The target is the MaoC-like domain-containing protein from Myxococcota.

Target sequence: MPIPDDFEQESLYAPSQWYVHDVLEIDRDGDRVVALIDTNRIGELVEAQRPWPGHEPHLPGAVAIQVTGTLGNLHALYVLGLKASEGWVGYGTHVRDARFRKMGRIGPPIHATLTATRKRQMQGVWFVNYRFVFEQDGEPVYESEQTAAWRRHPGAAS

Starting binder sequence: SALPGYRIDIRFHEPAEQPAQVAAFAIVVELWTGEAADSARNLTIRRDGGDLHLDFTLEDGIRVEVDVERES

Here is the predicted structure of the unmutated complex.
Amino acid sequence: MPIPDDFEQESLYAPSQWYVHDVLEIDRDGDRVVALIDTNRIGELVEAQRPWPGHEPHLPGAVAIQVTGTLGNLHALYVLGLKASEGWVGYGTHVRDARFRKMGRIGPPIHATLTATRKRQMQGVWFVNYRFVFEQDGEPVYESEQTAAWRRHPGAAS
Amino acid sequence: SALPGYRIDIRFHEPAEQPAQVAAFAIVVELWTGEAADSARNLTIRRDGGDLHLDFTLEDGIRVEVDVERES
Repeated sequence: MPIPDDFEQESLYAPSQWYVHDVLEIDRDGDRVVALIDTNRIGELVEAQRPWPGHEPHLPGAVAIQVTGTLGNLHALYVLGLKASEGWVGYGTHVRDARFRKMGRIGPPIHATLTATRKRQMQGVWFVNYRFVFEQDGEPVYESEQTAAWRRHPGAAS
Repeated sequence: SALPGYRIDIRFHEPAEQPAQVAAFAIVVELWTGEAADSARNLTIRRDGGDLHLDFTLEDGIRVEVDVERES
């Protein structure tokens, strides 16, 4: 499935910062988002990798972290209904237990999964706990638990 | 990446937007590989056996604490 058209309108960052090239699943009841990273479409962060011995083309760690943000934004918009046009912004508070299980390779796609394991709204702020698992060829390459706060900023056009 | 077999915990002292989260992670990777981390201000590095504790401030003023530990 292509990325939904209104995500470009409501995402916190431009498409060049998503590093997600397809959305495979949005499960509102399960708080689950599955997206695809086309490792051949990452662009400059891979193209700039110098071909020294032991430095094979690979998924940059920075891209993995950026994708957790894109997945969080997809969940916020399509599961929680939080729109940037209404002033909603997400902030990270913790990255816990982040592990790079294997080096992500360029070529095969990566399936990046977010599950919101806890979500609660207090005083107008959404607090969300996430579990991230990125897999390539059926093997995990990145895992983490992360927490975020989503706050609405007054003065957004409404 | 240079960190297989380790787990990383990052605590932001203030809520951090996505670029700050990416910057913090980039600093951890640079320091782990022995490179200079020019964007880390007020950097404290403490080693405890094979584990690493970092305390630094991002260019936007957010203080960050990081633990890098061998997987259990």

Every structure here is a computer model, and every verdict on binding is a prediction drawn from those modelled interfaces, not a measurement.

Would one anticipate the R7E, E71Q design to bind the target less well than the running best, which for now is the starting design? In the binder's first strand, R7 packs on the target's D97 and R99, its positive charge close to that of R99. In a loop near the binder's end, E71 packs on R99 and forms salt bridges with R99 and R101.

Yes, the prediction is for far weaker binding, so the starting design stays. Neither new side chain is placed confidently, so there are no contacts to read. Charge is a likely reason: E7 would bring a negative charge towards D97, and Q71 cannot form a salt bridge with the arginines. The pair does not show which substitution costs more.

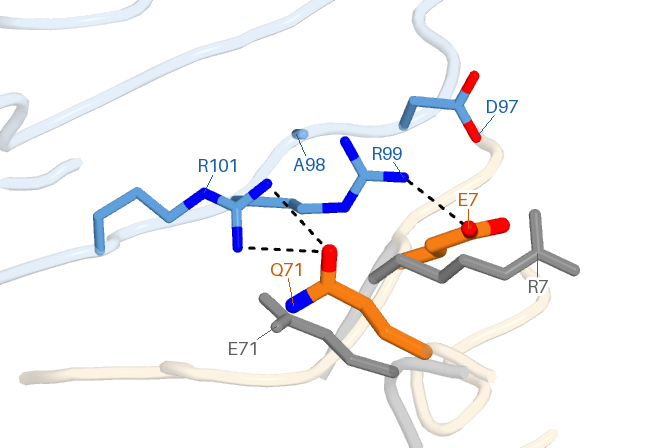
R7E and E71Q near target residues D97, A98, R99 and R101, with the old side chains gray, the new ones orange and the target's residues blue. Throughout, dashed lines are the polar contacts of just the one model drawn; the discussion ignores those that don't recur across predictions.

How is binding affected by Q18R together with F25Y? Both positions lie on the binder's first helix. Q18 packs on the target's Y13, Q66 and G69, and hydrogen-bonds to Q66, backbone included. F25 packs on G61, I65 and F100.

Negatively, by prediction, and neither substitution is kept. Neither new residue has a trustworthy modelled position. Arginine is longer than glutamine and charged, so it may not fit the site that Q18 fills, but the two changes are not separated here.

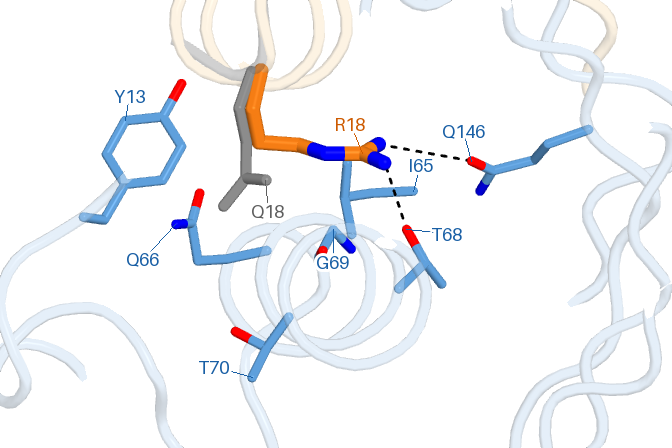
Q18R near target residues Y13, I65, Q66, T68, G69, T70 and Q146.

Compare the Q18F, Q21V design with the running best: which is predicted to bind the target more tightly? Q18 has the contacts just described. Q21, also on the first helix, only grazes the target's I65, Y91, G92 and Q146.

Neither; the two are predicted to be equivalent, and the running best is unchanged. F18 packs on Y13 and G69, and its backbone hydrogen-bonds to Y13, while V21 makes only light contact with I65, G92 and V95. Perhaps aromatic packing makes up for the lost glutamine hydrogen bonds, though V21 could be contributing too.

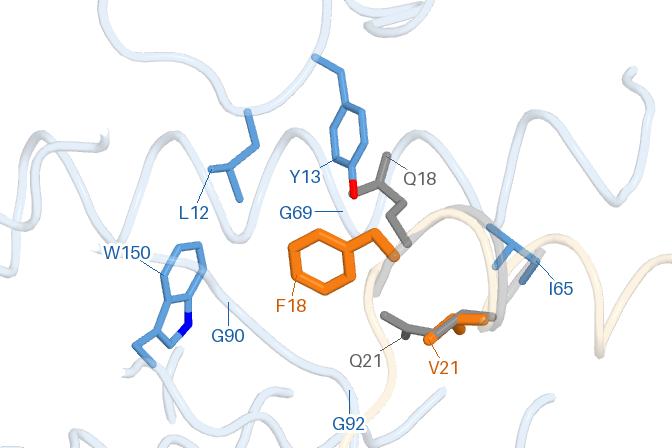
Q18F and Q21V near target residues L12, Y13, I65, G69, G90, G92 and W150.

Which direction does the predicted affinity for the target move with R11H and F25I? On the first strand, R11 packs on the target's H94. On the helix, F25 packs on G61, I65 and F100.

Nowhere, according to the prediction, so neither substitution is carried forward. H11 still packs on H94, and I25 keeps I65 and F100 but gives up G61. The likely reason is that isoleucine, though not aromatic, is still a sizeable nonpolar side chain among nonpolar neighbours.

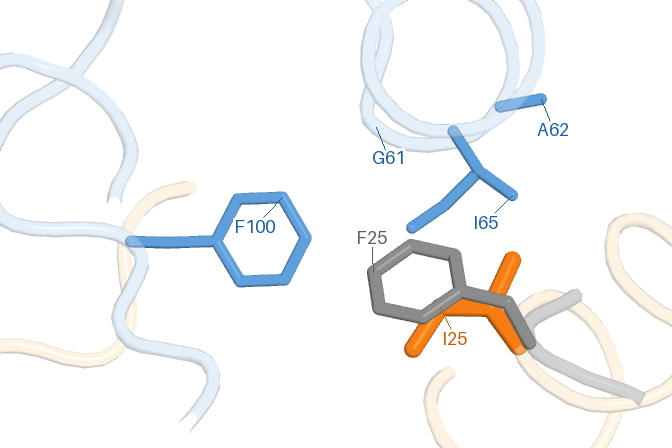
F25I near target residues G61, A62, I65 and F100.

Would swapping the running best for the A16L design improve our hit against the target? A16 sits in the loop between the first strand and the helix, and its backbone pairs with the backbone of the target's G92 through hydrogen bonding.

No, a severe setback is predicted, and A16 stays. L16 has no reliable modelled position. A plausible reading is size: leucine is much bulkier than alanine, and there may be little room for it where the two backbones meet.

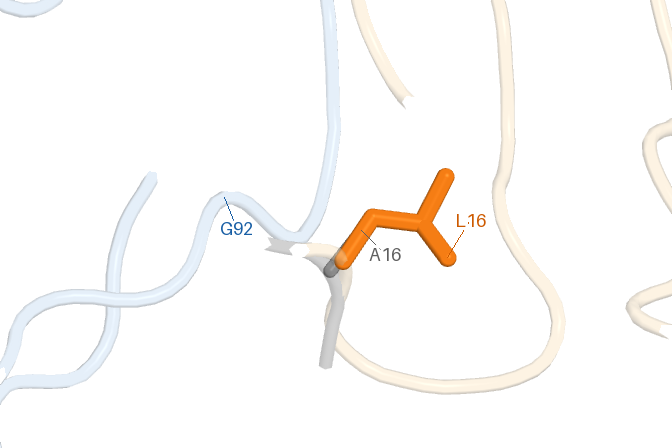
A16L near target residue G92.

Would one anticipate the Y6H, E17L design to bind the target less well than the running best? Y6, on the first strand, makes only slight contact with the target's A98 and R99. E17, in the loop just before the helix, packs on Y91.

No; the prediction is for better binding, and both substitutions are carried forward. H6 touches the same two residues as lightly as before, and L17 still packs on Y91. A nonpolar leucine probably suits the aromatic ring of Y91 better than a charged glutamate does, but the gain belongs to the pair.

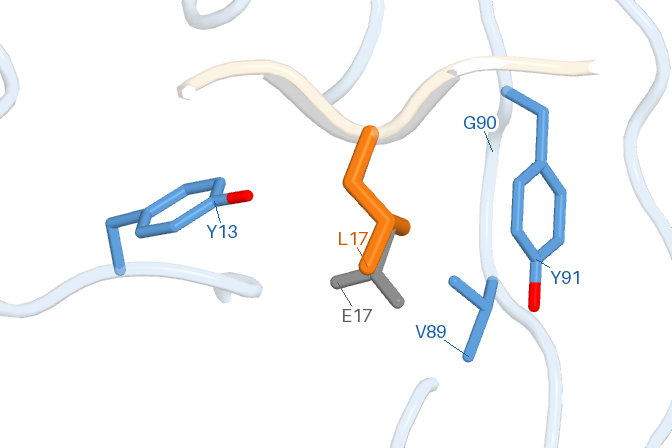
E17L near target residues Y13, V89, G90 and Y91.

How is binding affected by Q21L alone? In the new running best, Q21 still only brushes I65, Y91, G92 and Q146 of the target.

Positively, by prediction, and L21 joins the running best. Its own contacts remain light, now with I65, G92, V95 and Q146. Nearby, Q18 gains a hydrogen bond to the backbone of I65 but loses its hydrogen bond to the Q66 side chain and its packing there. With only one substitution made, the gain can be assigned to it; a nonpolar side chain probably sits more comfortably near I65 and V95.

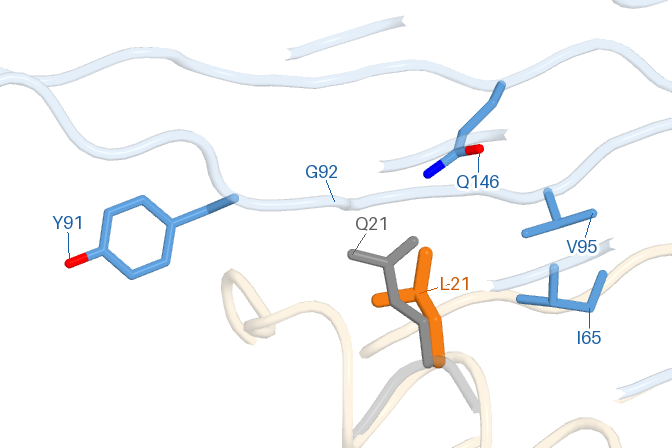
Q21L near target residues I65, Y91, G92, V95 and Q146.

Compare the R7Y, E71K design with the running best: which is predicted to bind the target more tightly? R7 now forms a salt bridge with the target's D97 while packing on R99, whose like charge is close by. E71 still packs on R99 and bridges both R99 and R101.

The running best does, by prediction, and it stays as it is. Y7 packs on D97 and R99 and hydrogen-bonds to R99, while K71 forms a salt bridge with D97. These new contacts evidently do not make up the difference. One likely cost is that K71 replaces a negative charge that had been paired with two arginines, although R7Y may share the blame.

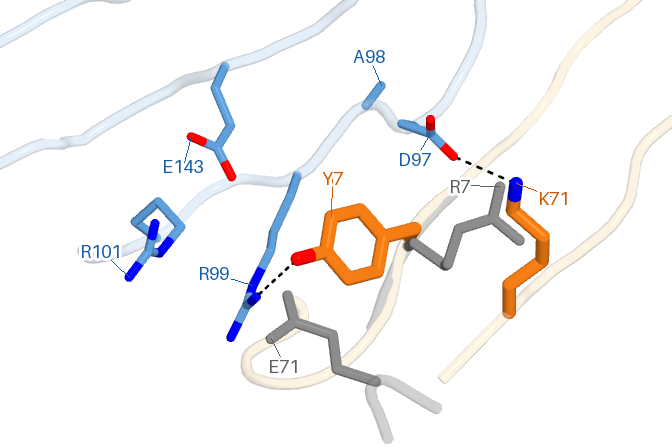
R7Y and E71K near target residues D97, A98, R99, R101 and E143.

Which direction does the predicted affinity for the target move with P4R and T33Q? P4, in the loop before the first strand, has only slight contact with F100 and R101 of the target. T33, on the helix, has no steady contact with it.

Upward, the prediction says, and both substitutions are kept. R4 packs on R101, Q33 still meets nothing on the target, and Q18 gains a hydrogen bond to T68. The longer side chain at position 4 may simply reach more of the surface, but like charges meet there, and the pair leaves the credit unassigned.

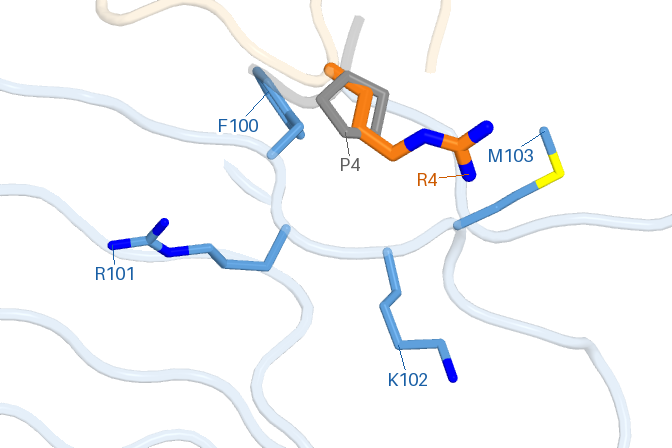
P4R near target residues F100, R101, K102 and M103.

Would swapping the running best for the L17S, E59P design improve our hit against the target? L17 packs on the target's Y91; E59, in a loop, has no steady contact with the target.

No, a setback is predicted, and neither substitution is adopted. S17 only skims Y13 and Y91, and P59 remains away from the interface. Serine is small and polar, so lost nonpolar packing on Y91 is a reasonable suspect, with the share of E59P still open.

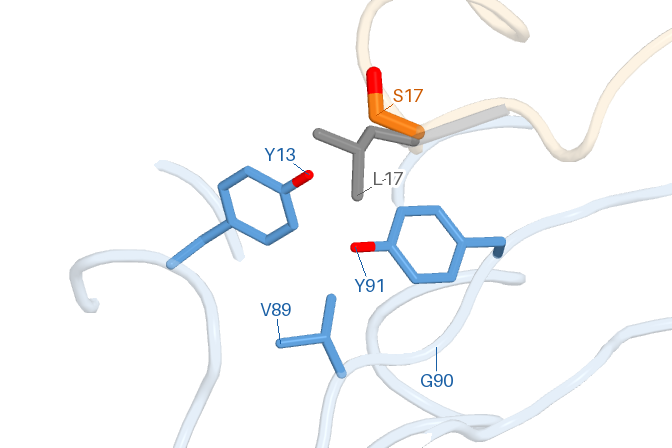
L17S, from the design that also carries E59P, near target residues Y13, V89, G90 and Y91.

Would one anticipate the L17S design, now without E59P, to bind the target less well than the running best? The residue being replaced is the same L17, packed on Y91.

Yes, it is predicted to bind far less well, and L17 remains. S17 again makes only faint contact with Y13 and Y91, and Q18 loses its hydrogen bond to T68. L17S is therefore enough by itself to do harm in the model, which fits the loss of nonpolar packing on Y91.

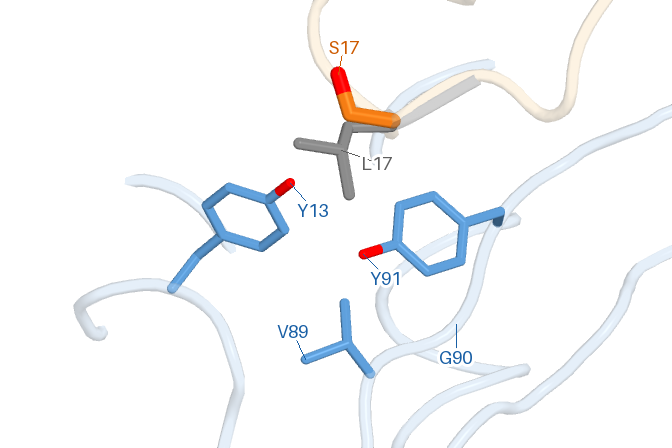
L17S as a single substitution near target residues Y13, V89, G90 and Y91.

How is binding affected by A2P and D60S? Both residues are in loops, A2 near the start of the chain and D60 much later, and neither has a steady contact with the target.

It isn't, really, by prediction, and the running best keeps A2 and D60. P2 and S60 are equally clear of the target, which probably explains why so little changes.

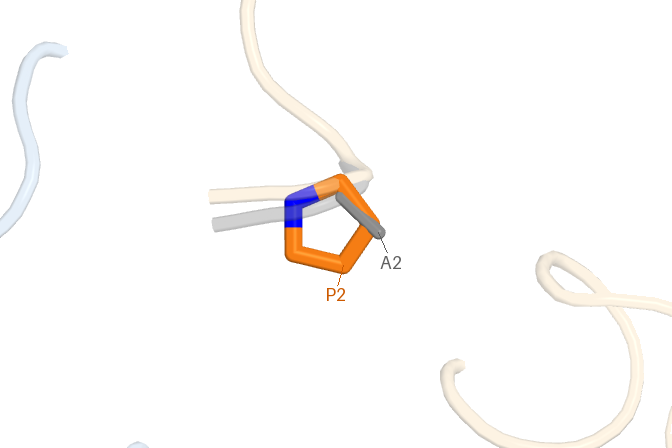
A2P, with no target residue close enough to be drawn.

Compare the D60S design with the running best: which is predicted to bind the target more tightly? This time D60, without steady target contact, is the only residue replaced.

Neither; they are predicted to be equivalent, and D60 stays. S60 also has no steady contact. Removing a negative charge here appears to matter little, presumably because the site is away from the interface.

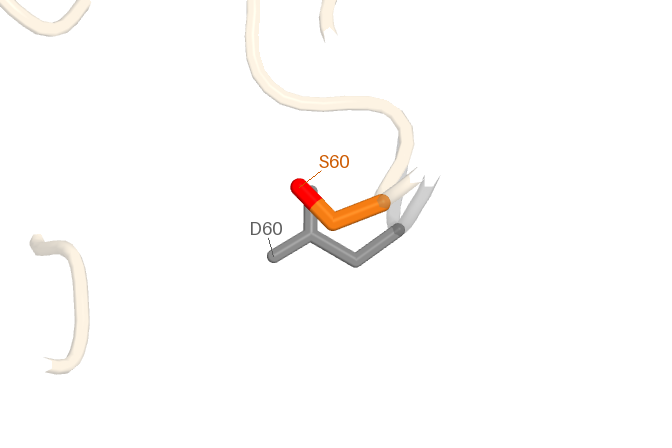
D60S, with no target residue close enough to be drawn.

Which direction does the predicted affinity for the target move with P19R and F25Y? Both are helix positions: P19 packs on the target's Y13, and F25 on I65 and F100.

It stays put, by prediction, and neither substitution is carried forward. The backbone of R19 hydrogen-bonds to Y13, and Y25 packs on G61, A62, I65 and F100. L21 gains packing on I65 and V95, while V22 loses its packing on A62 and I65, and E71 its packing on R99. These gains and losses may roughly cancel.

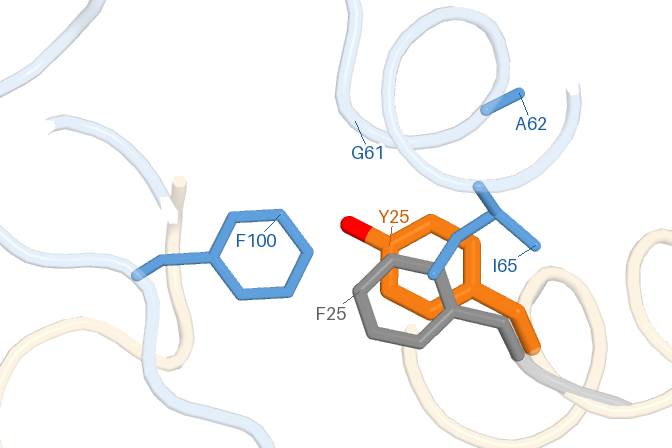
F25Y near target residues G61, A62, I65 and F100.

Would swapping the running best for the L3I, R11Q design improve our hit against the target? L3, in the loop at the start of the binder, packs on the target's F100, and R11 packs on H94.

No, it's a lateral change, by prediction, and the running best stands. I3 still packs on F100 and Q11 on H94. Leucine and isoleucine are similar in size and both nonpolar, and the arginine's charge does not seem essential beside H94.

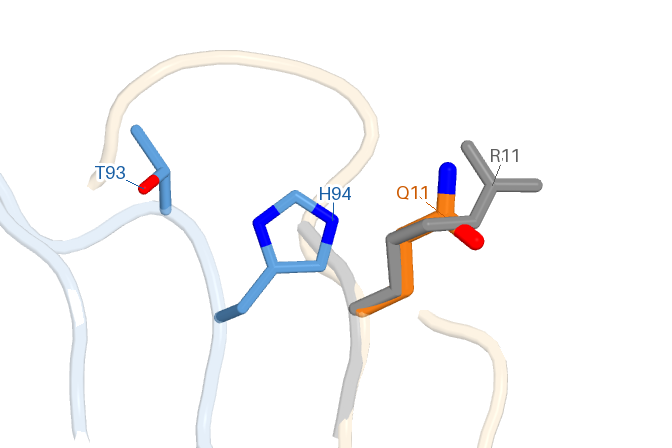
R11Q near target residues T93 and H94.

Would one anticipate the A16F design to bind the target less well than the running best? A16 still offers its backbone to that of G92 for hydrogen bonding.

Yes, it is predicted to bind less well, and A16 stays. F16 keeps the backbone pairing and adds packing on G92 and T93. However, F12 loses both its backbone hydrogen bonding with T93 and its packing there, and R11 no longer packs on H94. The bulky ring probably disturbs the neighbouring strand.

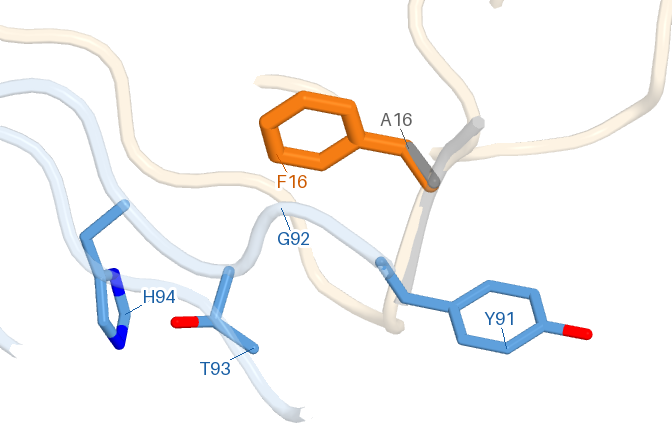
A16F near target residues Y91, G92, T93 and H94.

How is binding affected by R4D and R7K? R4 packs on the target's R101. R7 packs on D97 and R99, with its like charge close to R99.

Hardly at all, the prediction says, and both arginines stay. D4 has only light contact with F100 and R101, while K7 packs on D97 and R99 and forms a salt bridge with D97. Lysine preserves the positive charge beside D97, which may be why the pair holds level.

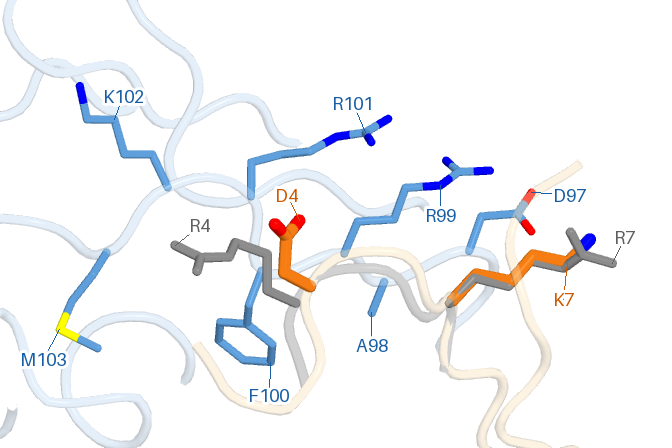
R4D and R7K near target residues D97, A98, R99, F100, R101, K102 and M103.

Compare the S39G design with the running best: which is predicted to bind the target more tightly? S39 lies in a loop and has no steady contact with the target.

Neither; they look equivalent in the prediction, and S39 stays. G39 makes no steady contact either. Q18 loses its hydrogen bond to T68, yet the outlook does not shift, so that bond may not be decisive on its own.

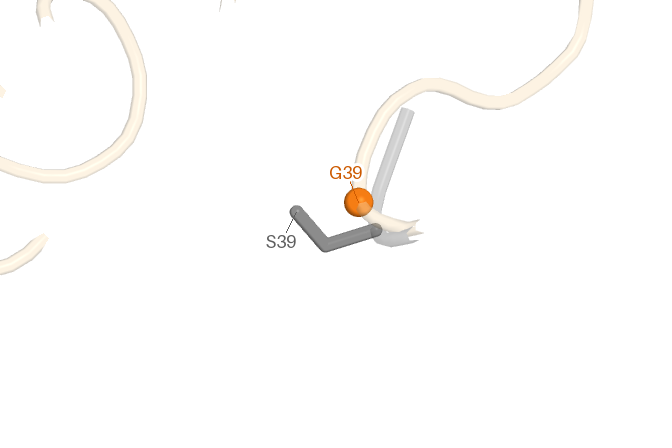
S39G, with no target residue close enough to be drawn.

Which direction does the predicted affinity for the target move with L17F? L17 is packed on Y91, as before.

Downward, by prediction, so leucine is retained. F17 packs on both V89 and Y91, more than leucine manages, so the contacts do not explain the result. Perhaps the larger ring fits less well.

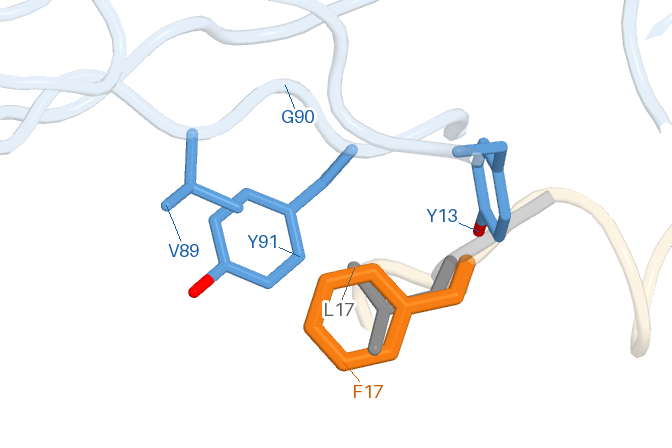
L17F near target residues Y13, V89, G90 and Y91.

The overall best is therefore the design carrying P4R, Y6H, E17L, Q21L and T33Q, which is predicted to bind far better than the starting design.

Final binder sequence: SALRGHRIDIRFHEPALQPALVAAFAIVVELWQGEAADSARNLTIRRDGGDLHLDFTLEDGIRVEVDVERES

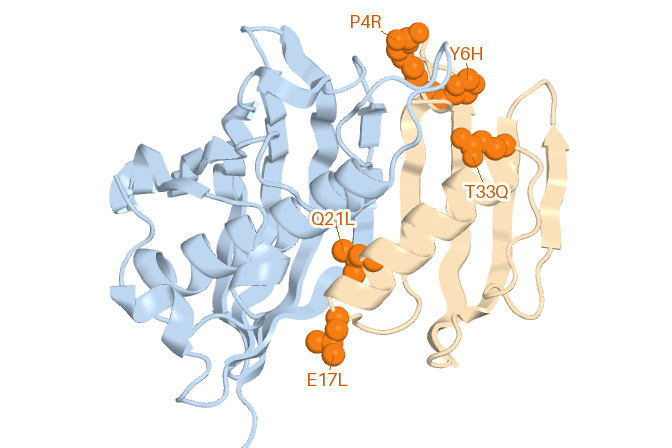
The whole final complex, with the target pale blue, the binder pale orange and the side chains that differ from the start shown as orange spheres.

What does this target want from a binder? The predictions favor a first strand whose backbone pairs with the target's strand from T93 to A98, through I8, I10 and F12, continued by A16 at G92. Position 16 should stay small, since both larger side chains tried there are predicted to do worse. Position 17 favors leucine against Y91: serine and phenylalanine each lose ground alone in the predictions, and leucine's advantage over glutamate was seen only alongside Y6H. At position 21, nonpolar leucine is favored over glutamine.

Charge appears to matter near the target's D97, R99 and R101. A positive side chain at position 7 and a negative one at 71 look sensible, though the changes predicted to do harm there were always made together. Position 25 accepts phenylalanine, isoleucine or tyrosine in at least some combinations, all of them sizeable and largely nonpolar. At position 18, glutamine works in the model and phenylalanine may, while arginine is doubtful. Position 11 appears tolerant, and so does position 4, where arginine arrived with a predicted gain but aspartate, paired with R7K, held level. Changes well away from the interface, such as D60S and S39G, are expected to do little. What the predictions advise avoiding is bulk at 16, a small polar residue at 17, and, more tentatively, reversed charges at 7 and 71.